# Mutating an antibody Fv against a DUF6894 protein

The target was a DUF6894 domain-containing protein from Bradyrhizobium sp.

Target sequence (residues named without a prefix): MPRYFFNVYHDRALIDDEGEELPDKHTAWKEATMTTGQMLQSMDGSFLPGTEWRLEVTDEFANPLYVIHVIAEKPR

Starting Fv (heavy chain H: and light chain L:, each numbered sequentially): VH: EVQLQESGPGLVKPSETLSLTCTVSGFLISKYYASWVRQPPGKGLEWLGVMYPDGSTDYNSVFKSRLTISKDNSKNQVSLKLSSVTAADTAVYYCARAESISRGFEYWGQGTLVTVSS VL: DIVLTQSPDSLAVSLGERATINCRASESVLYLFIINLHWFQQKPGQPPKLLIYRGGFLKSGIPDRFSGSGSRTDFTLTISSLQAEDVAVYYCHQGKSNPTTFGGGTKVEIK

Folding the sequences together gives this model.
Amino acid sequence: MPRYFFNVYHDRALIDDEGEELPDKHTAWKEATMTTGQMLQSMDGSFLPGTEWRLEVTDEFANPLYVIHVIAEKPR
Amino acid sequence: EVQLQESGPGLVKPSETLSLTCTVSGFLISKYYASWVRQPPGKGLEWLGVMYPDGSTDYNSVFKSRLTISKDNSKNQVSLKLSSVTAADTAVYYCARAESISRGFEYWGQGTLVTVSS
Amino acid sequence: DIVLTQSPDSLAVSLGERATINCRASESVLYLFIINLHWFQQKPGQPPKLLIYRGGFLKSGIPDRFSGSGSRTDFTLTISSLQAEDVAVYYCHQGKSNPTTFGGGTKVEIK
């Protein structure tokens, strides 16, 4: 099975050294979106405006396949 | 298919060294984390340590002075040595592989019982 | 070390009724807002089996009567309608920091 890597960046990085064998990139996208949904629930008001949370999905050759940016802004 | 299989002597005398081998198939130990976890009879699970792809290790501090984890990439094997054993080291010993950033152990060997008895 | 405290130690539930198992962590198991808390089922003579990862994600092939919830330090595993094959010991596990640790287990039986 193909291998996909899920790297998380905020104030520092959580690099996925191991990766995960998944049937295809669509399954990797599903995991990425579910992980992002969980992150949003876990914030519980602690995510500061003007900061970014980013999840990057790559293949085993480090080619980026998907990127999810979560940005909070405080309008003027 | 991912498989892990523990092997080694089922009986070890007190004060001697417990030695086990985990043979893996369906993945390369050069690319994946592998952990050793044990379970004393009728008790819970204890993590012993991890072998990283780069050959480095991290050990549970409770066992660190007696524990060595090593691997042989060419044989696709990870080994455990626990020195100076006592009856308290009687347990089922598992090797396991974690997945992704979740660090959940999805793949486990069947386990091997090691009894420490004179 | 992160200590995981499960409650109850044992639980007897009638077939078809709800079983609820709690796990409390001594400190948050969030890293970069990702939950590093997992649930395992173990039957006699078998290795642990992963049920729920990252607090609430159902592992492929696990029946949807199993669900997980919680965040930071307080987590729950729920079996919505207990079946005979669900008789087992259930463990929570944290993967946030080494040493990775397990809860003491909860034995689920049919009443």

Every structure and outcome below was predicted by a model, and none was tested in the laboratory.

## Variant 1: L:Y53→P

Proline replaced a framework tyrosine whose contacts were unknown, because the starting Fv could not be placed reliably on the target. In simulations of the complex, the variant was predicted to bind less favorably than the parent sequence and was dropped. Its placement was also uncertain, leaving no contacts to explain the result.

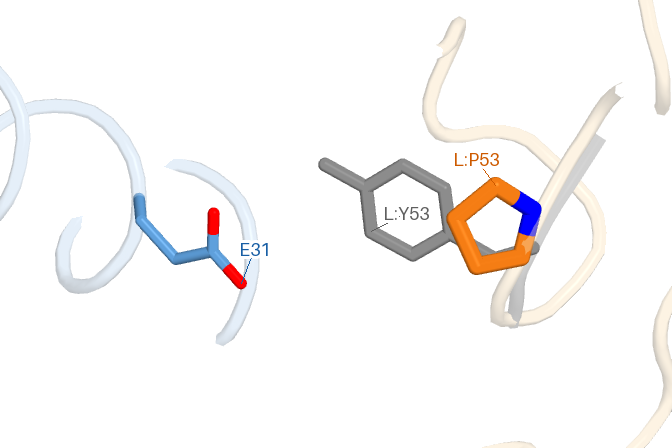
L:Y53→P beside target E31, with the old side chain gray, the new one orange and target residues blue. Dashes in these pictures mark polar contacts in a single prediction; the text follows the consensus of the predictions, so the two can differ.

## Variant 2: H:S100→I

A small polar residue in CDR-H3, with no assignable partner, became a branched hydrophobic one. Predicted binding worsened, so serine stayed. No dependable binding mode emerged to suggest why.

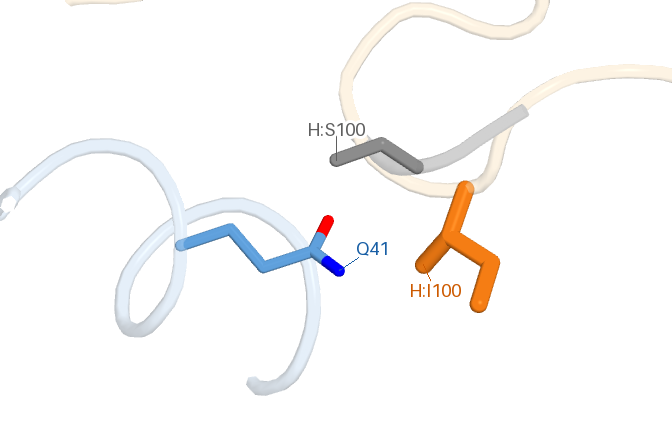
H:S100→I in superimposed models, with target Q41.

## Variant 3: L:L30→I

This mutation moved the branch point of a CDR-L1 side chain whose contacts were likewise undefined. Of the two, the better predicted binder was the parent sequence, which was retained. The position of isoleucine on the target was too uncertain to interpret.

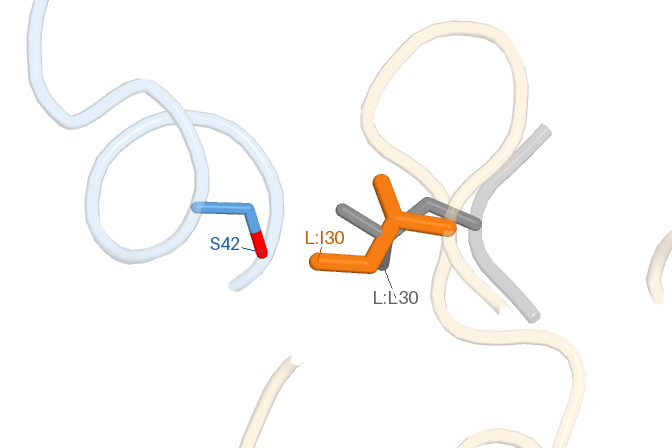
L:L30→I beside target S42.

## Variant 4: L:Y31→W and L:F33→M

Two CDR-L1 aromatics without established partners changed together, one to a larger ring system and the other to a flexible thioether. The variant was predicted to bind less favorably than the parent sequence and was discarded. The complex remained ill-defined, and the two effects could not be separated.

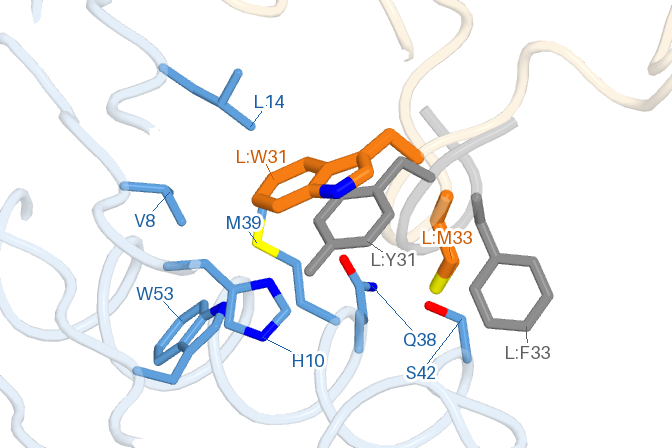
L:Y31→W and L:F33→M in superimposed models, with target residues including L14, M39 and W53.

## Variant 5: L:L32→D

A CDR-L1 leucine, again without known contacts, became a negatively charged aspartate. Predicted binding improved greatly, and this variant became the parent sequence.

The Fv now adopted a well-defined position, with L:D32 forming a salt bridge to target R12 and resting against L14. The charge pair probably helped fix the loop in one orientation, since a carboxylate offers arginine a specific partner that leucine cannot provide.

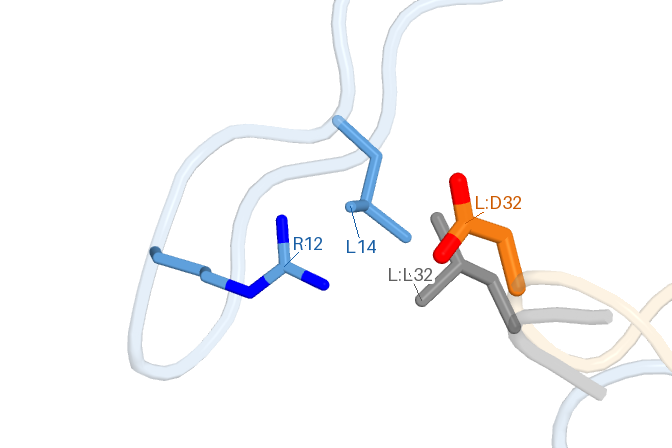
L:L32→D in superimposed models, with target R12 and L14.

## Variant 6: H:I101→F and L:F33→Y

In CDR-H3, H:I101 had only grazed target E18. In CDR-L1, L:F33 had lain against the helical residues M39, S42 and M43, with a backbone hydrogen bond to S42. Between the parent sequence and the double variant, the predictions preferred the variant, and both mutations were carried forward.

L:Y33 kept the same contacts, as might be expected when a ring merely gains a hydroxyl. H:F101 found no lasting partner, and H:S100 lost its packing against E18. These contacts did not explain the gain, and neither mutation could be credited alone.

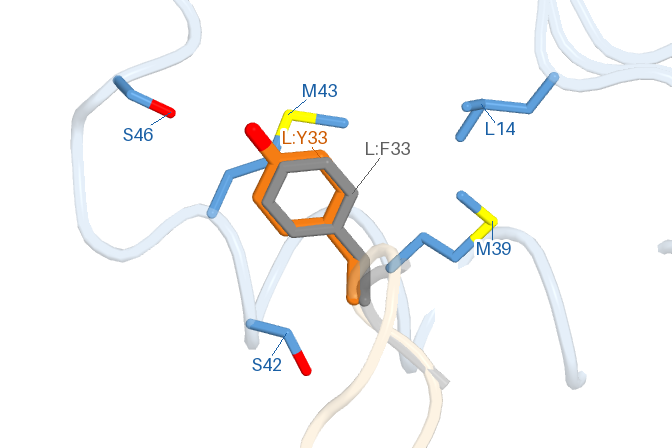
L:F33→Y with target L14, M39, S42, M43 and S46.

## Variant 7: H:Y107→R

Arginine replaced a CDR-H3 tyrosine that had made marginal contact with target M1. In simulations, the variant was predicted to bind more favorably than the parent sequence and took its place.

The arginine had no persistent target contact, but the interface shifted elsewhere. H:K31 gained a backbone hydrogen bond to R3, H:S100 returned to E18, and H:R103 hydrogen-bonded to the backbone of G19. Meanwhile H:Y32 stopped packing against R3, and L:R54 lost its salt bridge to E31. The benefit was presumably indirect, perhaps from a repositioned loop or from added positive charge facing an acidic target surface.

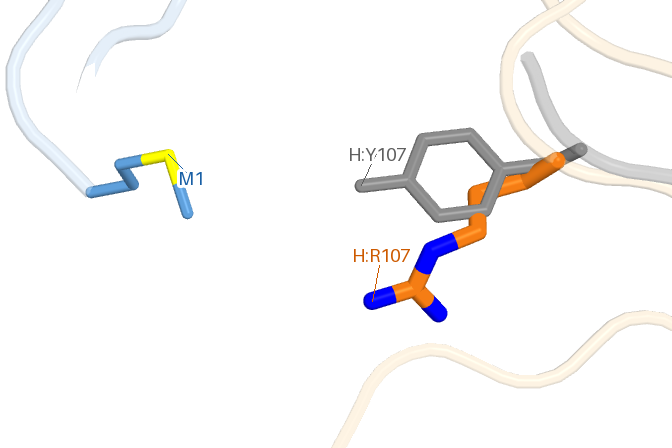
H:Y107→R beside target M1.

## Variant 8: H:P53→R and H:E99→R

H:P53 in CDR-H2 had lacked a stable partner, while H:E99 in CDR-H3 had packed against target E20 and hydrogen-bonded to the backbone of E21. With arginine at both positions, computed binding worsened sharply, and the pair was rejected.

H:R53 formed a salt bridge to E18, and further bridges joined H:R103 to E31 and L:K59 to E20. However, H:R99 lay against the like-charged R3, and the hydrogen bonds from H:K31 to R3 and L:Y53 to E20 disappeared. Repulsion, or the loss of proline's rigidity, may have outweighed the new charge pairs.

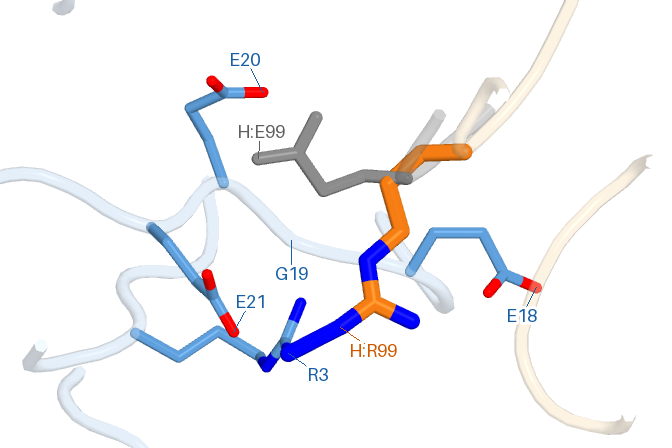
H:E99→R with target R3 and E18 through E21.

## Variant 9: H:S102→N

A CDR-H3 serine with no consistent target contact became the larger asparagine. Of the two, the parent sequence was by far the better predicted binder, and it was kept.

Asparagine did not engage the target either. Its neighbor H:R103 lost its hold on G19, and H:K31 lost its bond to R3, although H:Y32 regained R3 and L:R54 bonded to E31 and T35. The small serine may have supported the loop shape that positioned H:R103.

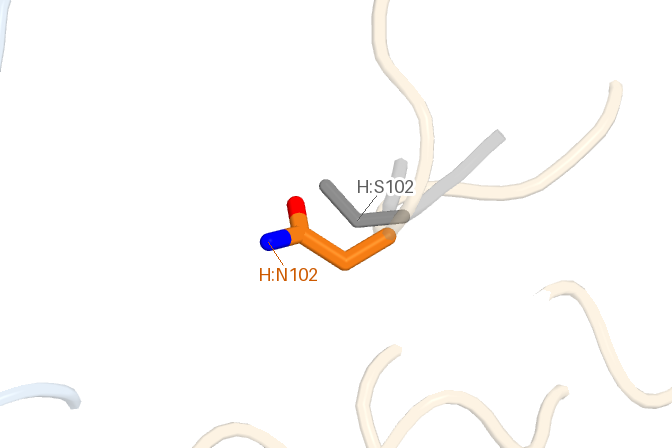
H:S102→N, with no target residue near enough to be drawn.

## Variant 10: L:S60→M

Methionine replaced a CDR-L2 serine that had just brushed target P23. In the simulated complex, the variant was predicted to bind about as favorably as the parent sequence, which stayed unchanged. The longer side chain did pack against P23, but this extra contact apparently brought little net benefit.

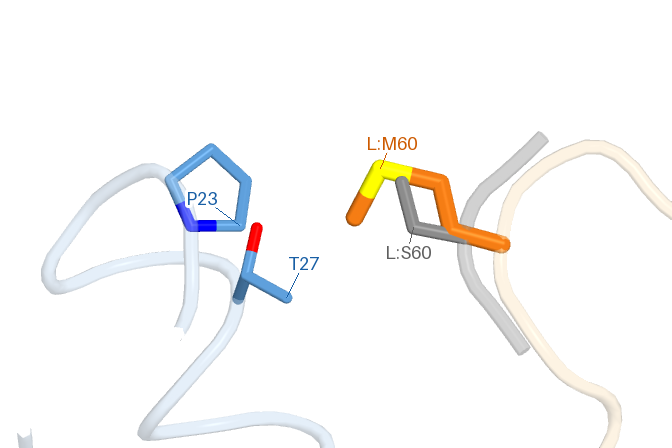
L:S60→M with target P23 and T27.

## Variant 11: H:E99→Y and L:Y33→W

Both positions received larger, aromatic side chains. H:E99 had contacted target E20 and the E21 backbone, and L:Y33 had covered M39, S42 and M43. Predicted binding worsened, and neither mutation was kept.

The old contacts survived, while H:Y99 added packing against E21 and L:W33 reached L14. The contacts therefore gave no clear cause, although one of the bulkier rings may have fitted with some strain.

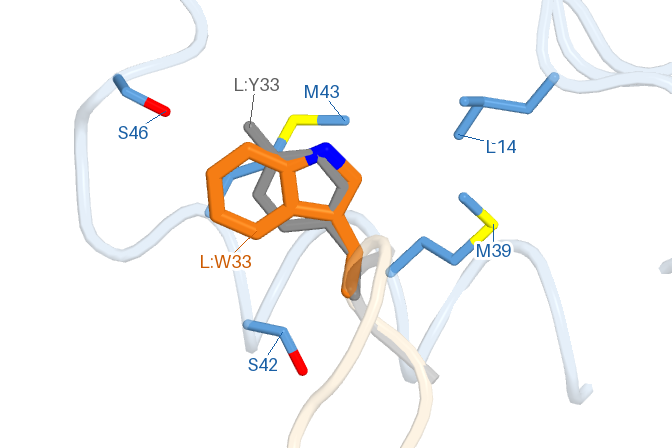
L:Y33→W with target L14, M39, S42, M43 and S46.

## Variant 12: H:Y32→D and L:Y33→I

H:Y32 in CDR-H1 had hydrogen-bonded to target E21, and L:Y33 had rested on the helix around M39. The predictions strongly preferred the parent sequence to this variant, so both tyrosines stayed.

The Fv no longer had a trustworthy position on the target. Aspartate may have repelled E21, and isoleucine may have covered the methionines less well than a flat ring, but neither change was examined alone.

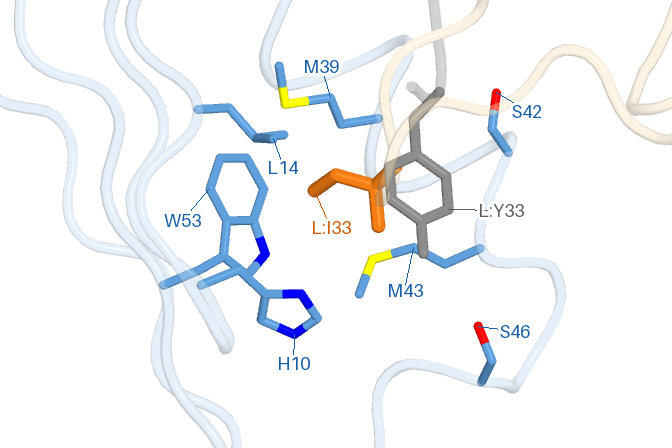
L:Y33→I with target residues including L14, M39, S42 and M43.

## Variant 13: L:Y33→D and L:I35→L

Both mutations lay in CDR-L1, where L:Y33 had contacted target M39, S42 and M43, and L:I35 had met Q38 through packing and a backbone hydrogen bond. In simulations, the variant was predicted to bind far less favorably than the parent sequence and was set aside.

No reliable complex was obtained. Placing a charge against two methionines was a plausible cause, though altered branching at L:35 could also have contributed.

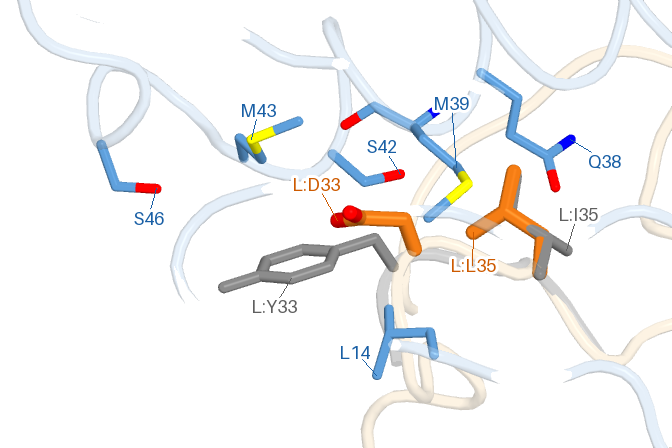
L:Y33→D and L:I35→L in superimposed models, with target residues including Q38, M39, S42 and M43.

## Variant 14: L:F57→N

Asparagine replaced a CDR-L2 phenylalanine that had spanned target E31, M34 and Q38 on successive helical turns. Computed binding deteriorated greatly, and phenylalanine was retained.

This single mutation was enough to leave the binding mode undefined. The ring probably served as an anchor, covering methionine and the nonpolar stems of its neighbors as a small polar amide could not.

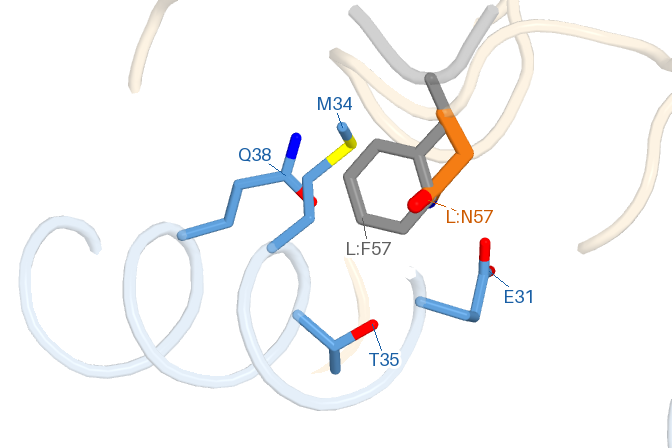
L:F57→N with target E31, M34, T35 and Q38.

## Variant 15: L:I34→L

A CDR-L1 isoleucine that had packed against target M39 became its isomer, leucine. Neither the variant nor the parent sequence was clearly the better predicted binder, so isoleucine stayed. Leucine kept the M39 contact, suggesting that either shape suited the site. L:R54 regained its salt bridge to E31 without evident benefit.

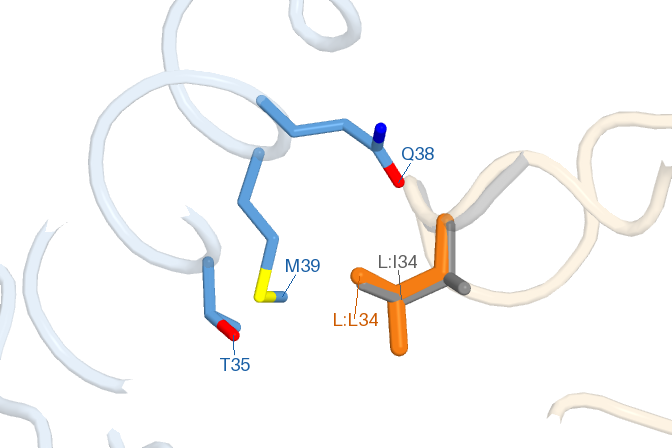
L:I34→L with target T35, Q38 and M39.

## The final design and the target's preferences

The best design was variant 7, which carried L:L32→D, L:F33→Y, H:I101→F and H:Y107→R. It was predicted to bind far better than the starting Fv, through a well-defined interface.

Final sequence: VH: EVQLQESGPGLVKPSETLSLTCTVSGFLISKYYASWVRQPPGKGLEWLGVMYPDGSTDYNSVFKSRLTISKDNSKNQVSLKLSSVTAADTAVYYCARAESFSRGFERWGQGTLVTVSS VL: DIVLTQSPDSLAVSLGERATINCRASESVLYDYIINLHWFQQKPGQPPKLLIYRGGFLKSGIPDRFSGSGSRTDFTLTISSLQAEDVAVYYCHQGKSNPTTFGGGTKVEIK

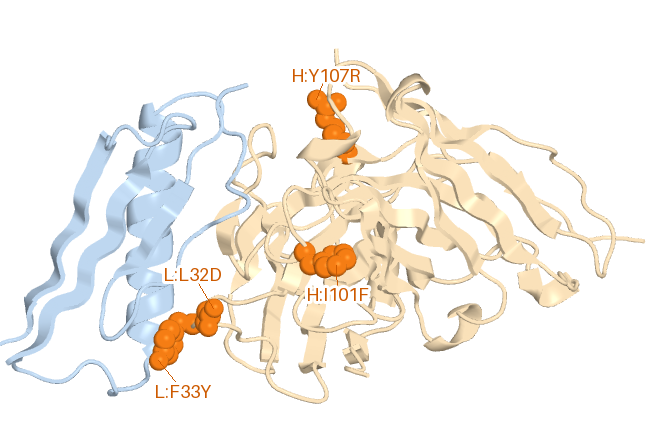
The final complex, with the target pale blue, the binder pale orange and side chains that differ from the start as orange spheres.

On the target's helical surface, the predictions favored aromatic and aliphatic packing: phenylalanine at L:57 against M34, tyrosine at L:33 against M39 and M43, and isoleucine or leucine at L:34, with L:I35 holding Q38. Beside this patch they favored aspartate at L:32, paired with R12, while framework L:R72 bridged to D44.

The acidic loop from D16 to E21 was met by basic residues and hydrogen-bond donors. H:R103 paired with D16 and E20, H:R97 paired with E21, and H:Y32, H:Y33 and L:Y53 bonded to the loop's glutamates. Away from direct contact, the predictions preferred serine at H:102 and arginine at H:107.

The clearest changes to avoid were asparagine at L:57 or H:102. With less certainty, because they came in paired mutations, the predictions also disfavored arginine at H:99 beside R3, aspartate at H:32 beside E21, and tryptophan, isoleucine or aspartate at L:33.